# Fitting a nanobody to a Deinococcus DUF3168 protein

The surface this nanobody covers on its target, a DUF3168 domain-containing protein from Deinococcus, is a stretch of β-strands together with nearby helices and loops. It mixes aromatic and aliphatic side chains with polar and charged ones.

Target sequence: MPDPRGSGAAAVSIAQDLHDRLRAALPPQVPVLLPEQFNVPLDAAPLDVQGRPAVGKGERGLGLYLQQHPQGYVQVYDPQPIMTTSGMYDEHWATVDAIAATDAAADALLVLVRRTLGGTPRTGGRTKVTTPPRITREPGSVRISIQFSVRTAHPR

Starting nanobody: QVQLQESGGGLVQPGSSLRLSCAASGFTFDDYDMHWVRQAPGKGPEWVSIITSFGGAKNYATSVKGRFSISRDNPSKTLYLQMNSLRPEDSAVYYCARSKFGFIPLYLIRNPDYRGQGTQVTVSS

All structures and outcomes here come from computation, and no affinity has been measured. Residues are numbered sequentially along each chain, without an antibody numbering scheme. Every mutation is in the binder, and each mutant is compared with the working design, the best sequence so far.

## 1. Phe103→Trp

What does a larger aromatic ring do in CDR3? The ranking is essentially unchanged, so Phe103 stays. Phenylalanine lies against the target's Pro41, Leu62 and Tyr73, whereas tryptophan only grazes Leu42, and binder Tyr107 leaves target Pro53. These contacts appear to be dispensable here.

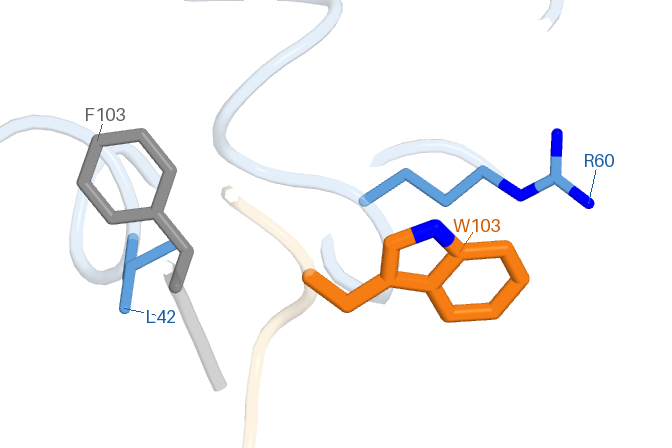
Phe103→Trp near target Leu42 and Arg60, with the old binder laid onto the new pose, the old side chain gray, the new one orange and target residues blue. In every panel, a dashed line is a polar contact in that particular model; the text follows the consensus of the predictions, so the two can differ.

## 2. Asp31→Ser

How does a neutral serine fare at this CDR1 position? The predicted effect is strongly negative. Asp31 forms a salt bridge with target Arg134, and the mutant cannot be placed reliably on the target. Loss of the charge pairing is the likely cause.

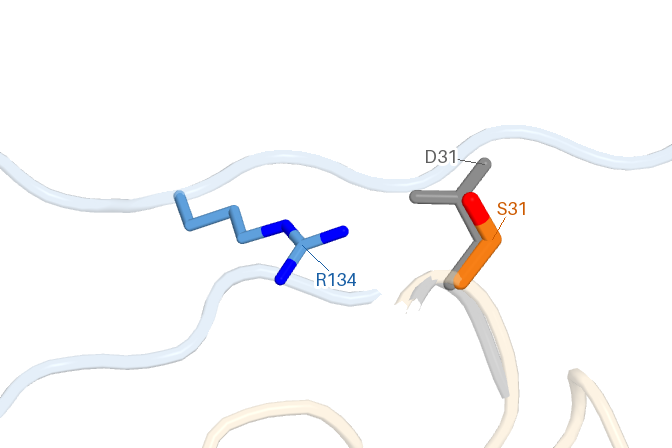
Asp31→Ser beside target Arg134, with the mutant laid onto the earlier design's pose.

## 3. Gly55→Leu

What happens when this CDR2 glycine gains a side chain? The mutation is expected to enhance affinity, and it enters the working design. A backbone hydrogen bond to target Gln147 gives way to leucine packing against Ser145. The pose shifts: binder Phe101 trades target Glu138 for Ile99, and binder Phe54 leaves Ser145. Covering the strand with leucine may help, though the shift could also contribute.

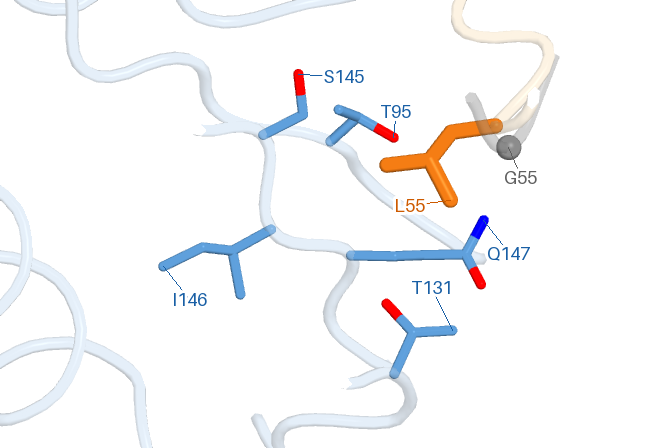
Gly55→Leu among target Thr95, Thr131, Ser145, Ile146 and Gln147.

## 4. Gly56→Leu/Ile104→Val

What about leucine at the next glycine, together with a shorter side chain in CDR3? The predicted effect is neutral, and neither is kept. Leu56 preserves the backbone hydrogen bond to target Gln80. Ile104 rests on target Leu42, while valine only brushes Leu42 and Arg60.

Binder Phe101 gains target Thr136, Glu138 and Val142, but binder Tyr60 loses its backbone hydrogen bond to Asp78 and binder Tyr107 leaves Arg52. The gains and losses may cancel.

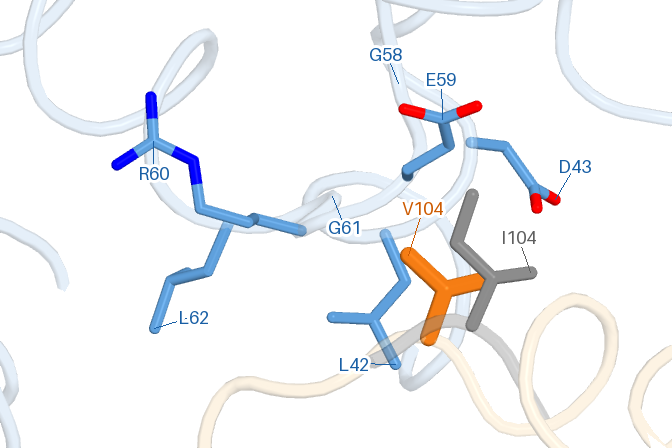
Ile104→Val with nearby target residues, including Leu42, Asp43, Arg60 and Leu62.

## 5. Ala57→Leu

How does leucine compare with alanine further along CDR2? It ranks far worse. The methyl group of Ala57 sits against target Tyr77 and Thr95, and no dependable pose emerges with leucine. The space is probably too tight for the larger group.

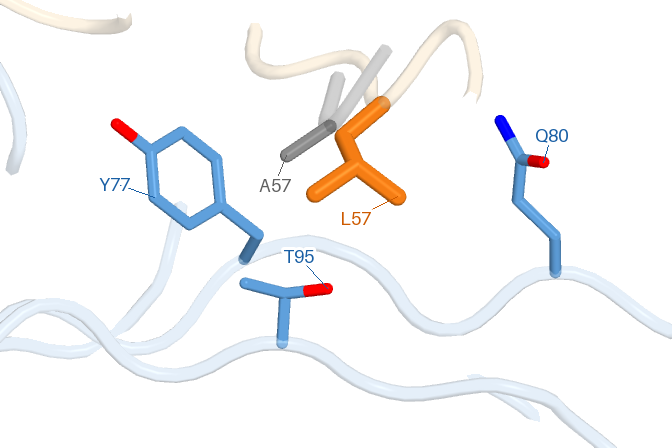
Ala57→Leu with target Tyr77, Gln80 and Thr95.

## 6. Phe54→Gly

What follows from removing an aromatic ring from CDR2? The predicted effect is positive, and Gly54 is carried forward. Phenylalanine leans on target Arg134, which glycine hardly reaches. Binder Leu55 now packs against that arginine, while binder Tyr60 and Phe101 gain packing with target Asp78 and Glu138, respectively. Less bulk or a more flexible backbone may let the loop settle.

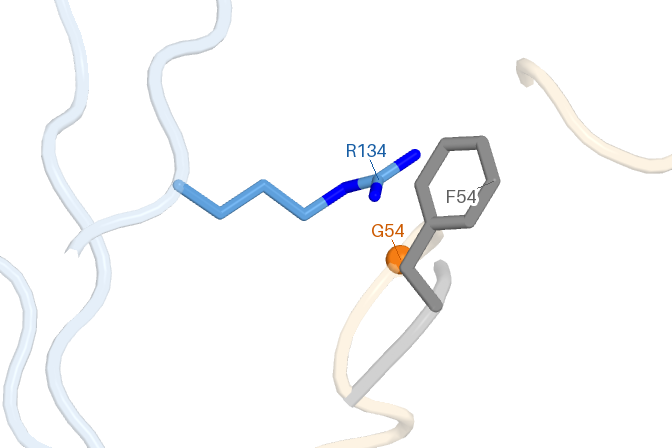
Phe54→Gly beside target Arg134.

## 7. Thr52→Asp

What does a negative charge do at this CDR2 site? It is expected to reduce affinity sharply. Thr52 rests against target Tyr77, and the mutant yields no trustworthy model of the complex. Aspartate lacks threonine's methyl group, and burying its charge beside an aromatic ring is probably costly.

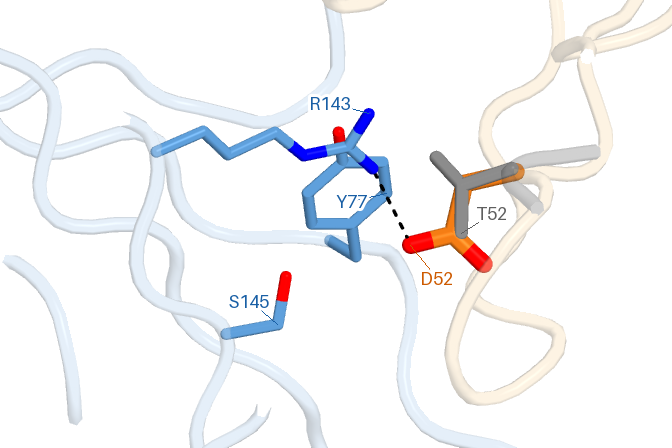
Thr52→Asp with target Tyr77, Arg143 and Ser145.

## 8. Gly102→Phe

How does CDR3 respond to a ring in place of glycine? The mutant ranks far worse. Gly102 skims target Leu42 and Leu62. Phenylalanine packs against Leu42, but neighbouring binder Phe101 loses target Val142. That exchange hardly explains so large a drop, and the loop may need glycine's small size or flexibility.

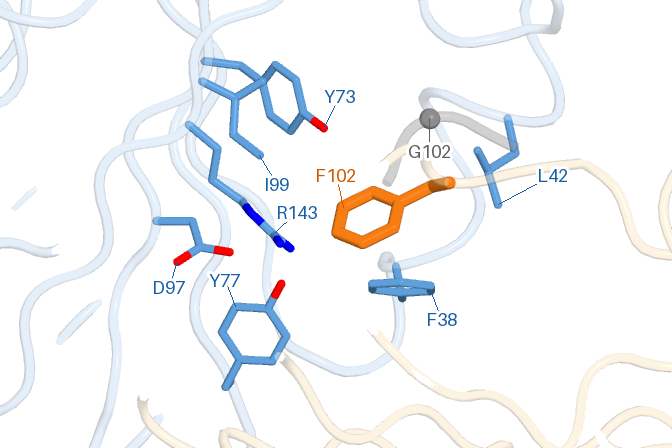
Gly102→Phe among target residues including Phe38, Leu42, Tyr73 and Ile99.

## 9. Gly54→Phe/Arg110→Asp

What if the ring returns to position 54 while a CDR3 charge is reversed? The predicted effect is strongly negative. Phe54 reclaims target Arg134, and binder Leu55 loses it. Binder Tyr60 and Pro105 lose packing with target Asp78 and Leu42, respectively, although Ile104 gains target Asn39.

Neither arginine nor aspartate at position 110 holds a consistent contact. Mutant 6 suggests that Phe54 accounts for some of the drop, but Asp110 is not tested alone.

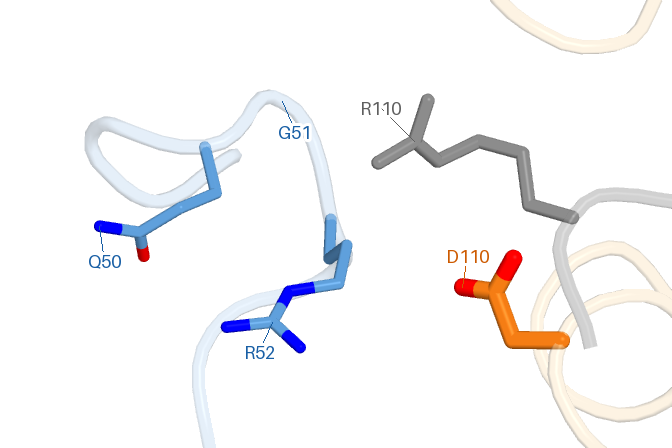
Arg110→Asp near target Gln50, Gly51 and Arg52.

## 10. Thr52→Tyr

How does an aromatic residue fare at position 52? It ranks far worse than threonine. Where Thr52 fits against target Tyr77, tyrosine leaves the binder without a convincing placement. Taken with the aspartate result, this suggests a site suited to a compact, uncharged side chain.

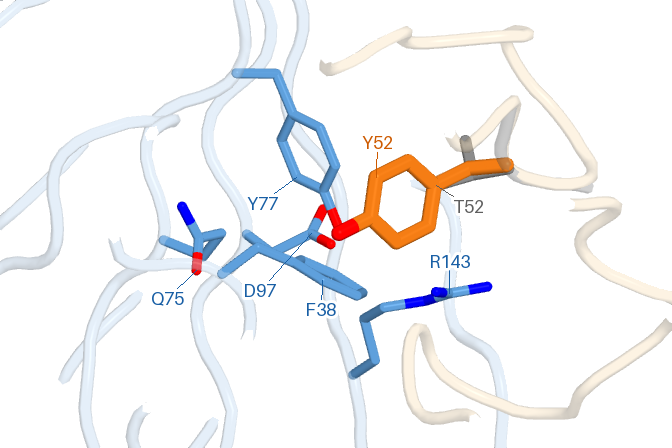
Thr52→Tyr, laid onto the earlier design's pose, near target Phe38, Gln75, Tyr77, Asp97 and Arg143.

## 11. Arg110→His

What does histidine do at position 110 of CDR3? Predicted affinity stays about level, and Arg110 remains. Histidine meets target Gly51, where arginine has no lasting contact, while binder Tyr60 loses its packing with target Asp78. An added contact need not improve the interface as a whole.

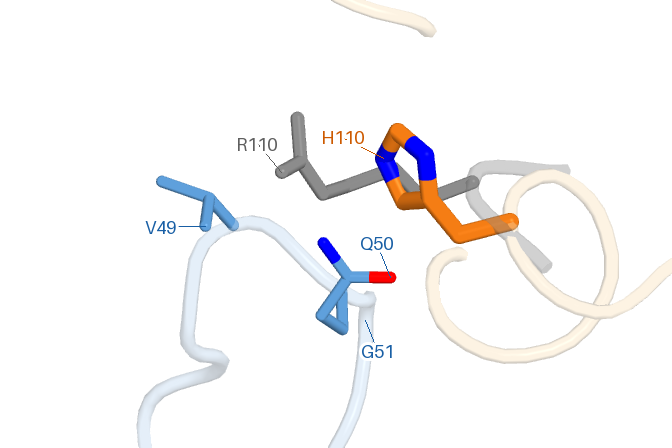
Arg110→His beside target Val49, Gln50 and Gly51.

## 12. Ala57→Leu

Does leucine at position 57 behave differently now that Gly54 is present? Again it is expected to reduce affinity greatly. This time it is modelled against target Tyr77 and Thr95, like alanine, but the pose moves.

Binder Leu55 and Lys58 lose packing with target Ser145 and Gln80, and Tyr60 loses its backbone hydrogen bond to target Asp78. Although binder Phe103 gains target Leu62, the extra bulk seems to unseat CDR2.

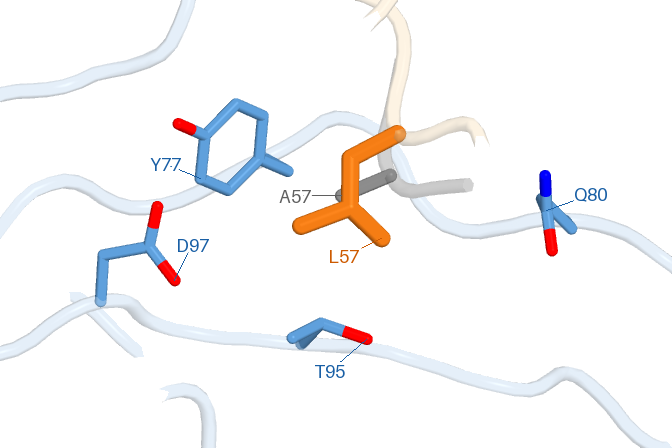
Ala57→Leu with target Tyr77, Gln80, Thr95 and Asp97.

## 13. Ser53→Trp

What comes of exchanging a small polar CDR2 residue for tryptophan? The mutant ranks far worse. Serine's hydrogen bond to target Arg143 is replaced by packing against Arg134 and a hydrogen bond to Thr136. Meanwhile, binder Tyr60 loses its hold on target Asp78, and Phe101 leaves target Val142. The new contacts apparently cannot repay those losses.

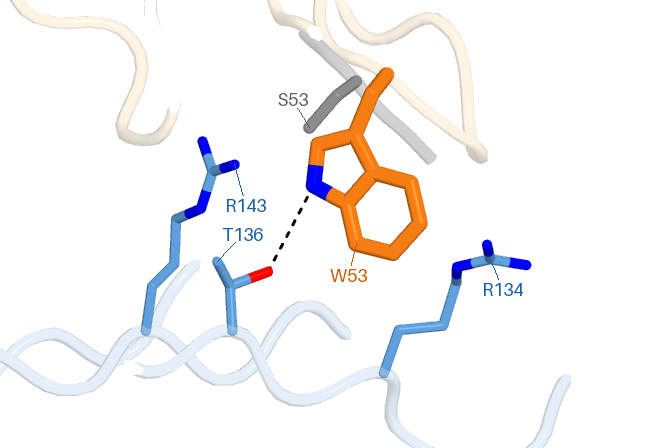
Ser53→Trp with target Arg134, Thr136 and Arg143.

## 14. Gly56→Tyr

How does tyrosine suit position 56 in CDR2? The predicted effect is negative. The backbone hydrogen bond to target Gln80 disappears, and the ring finds no stable partner. Binder Ser53 gains a hydrogen bond to target Arg134, while Tyr60 loses packing with target Asp78. Leucine keeps the Gln80 bond in mutant 4, so preserving it may matter more than having glycine.

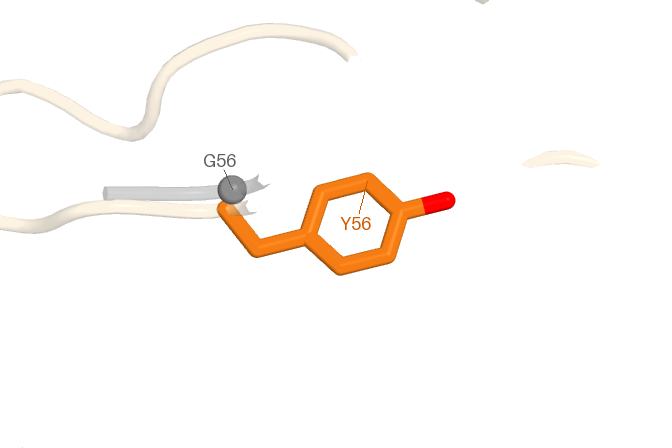
Gly56→Tyr, with no target residue close enough to be drawn.

## 15. Phe103→Leu/Ile104→Pro

What do leucine and proline do side by side in CDR3? Together they are expected to enhance affinity, and both join the working design. Phe103 by now only brushes target Leu42, Gly58 and Glu59, and leucine just grazes Leu42. Pro104 keeps isoleucine's packing with Leu42 and adds target Pro53. Proline may also steady the loop, but neither mutation can be credited alone.

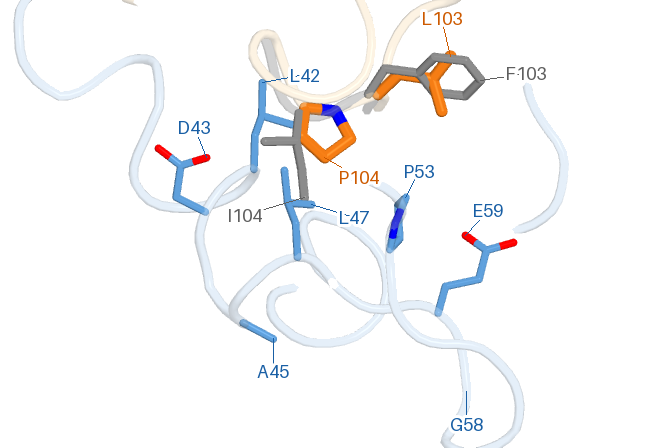
Phe103→Leu/Ile104→Pro with target residues including Leu42, Leu47, Pro53 and Glu59.

## What this target wants from a binder

The best design overall carries Phe54→Gly/Gly55→Leu/Phe103→Leu/Ile104→Pro. It ranks far better than the start, and its interface is predicted with confidence.

Final nanobody: QVQLQESGGGLVQPGSSLRLSCAASGFTFDDYDMHWVRQAPGKGPEWVSIITSGLGAKNYATSVKGRFSISRDNPSKTLYLQMNSLRPEDSAVYYCARSKFGLPPLYLIRNPDYRGQGTQVTVSS

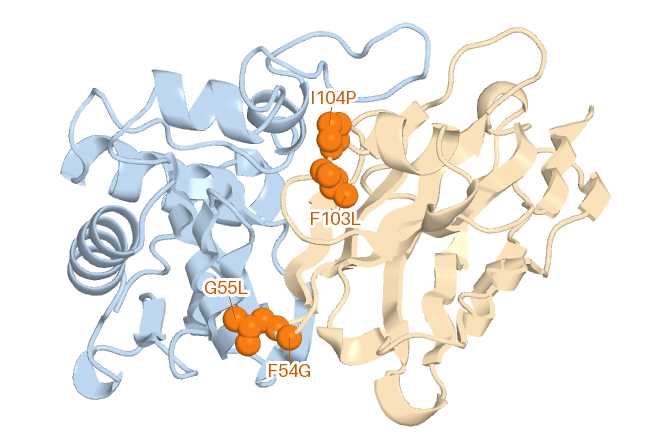
The whole final complex, with the target pale blue, the binder pale orange and side chains that differ from the start as orange spheres.

Along the target's strands, the predictions favor a closely fitted CDR2. Compact Thr52 and Ala57 sit against target Tyr77, position 53 prefers serine to tryptophan, and Gly54 accompanies a leucine at 55 that covers target Ser145 and Ile146. Binder Gly56, Lys58, Asn59 and Tyr60 supply hydrogen bonds to target Asp78 and Gln80, largely involving backbone atoms.

Around this segment, the models favor complementary charges. Binder Asp33 pairs with target Arg143, and binder Lys65 with Glu36 and Asp78. Asp31 is also worth keeping, although its starting salt bridge is not among the final contacts.

Nonpolar packing carries much of the rest. Binder Trp47 and Ile50 cover target Phe38, and the ring of Phe101 lies among target Leu62, Ile99, Val142 and their neighbours. Binder Pro104, Pro105 and Tyr107 cover the patch around target Leu42 and Pro53, while position 103 need not be aromatic.

The predictions argue against charge at binder position 52, bulky side chains at 52, 53, 54, 57 or 102, and changes at 56 that cost its backbone hydrogen bond.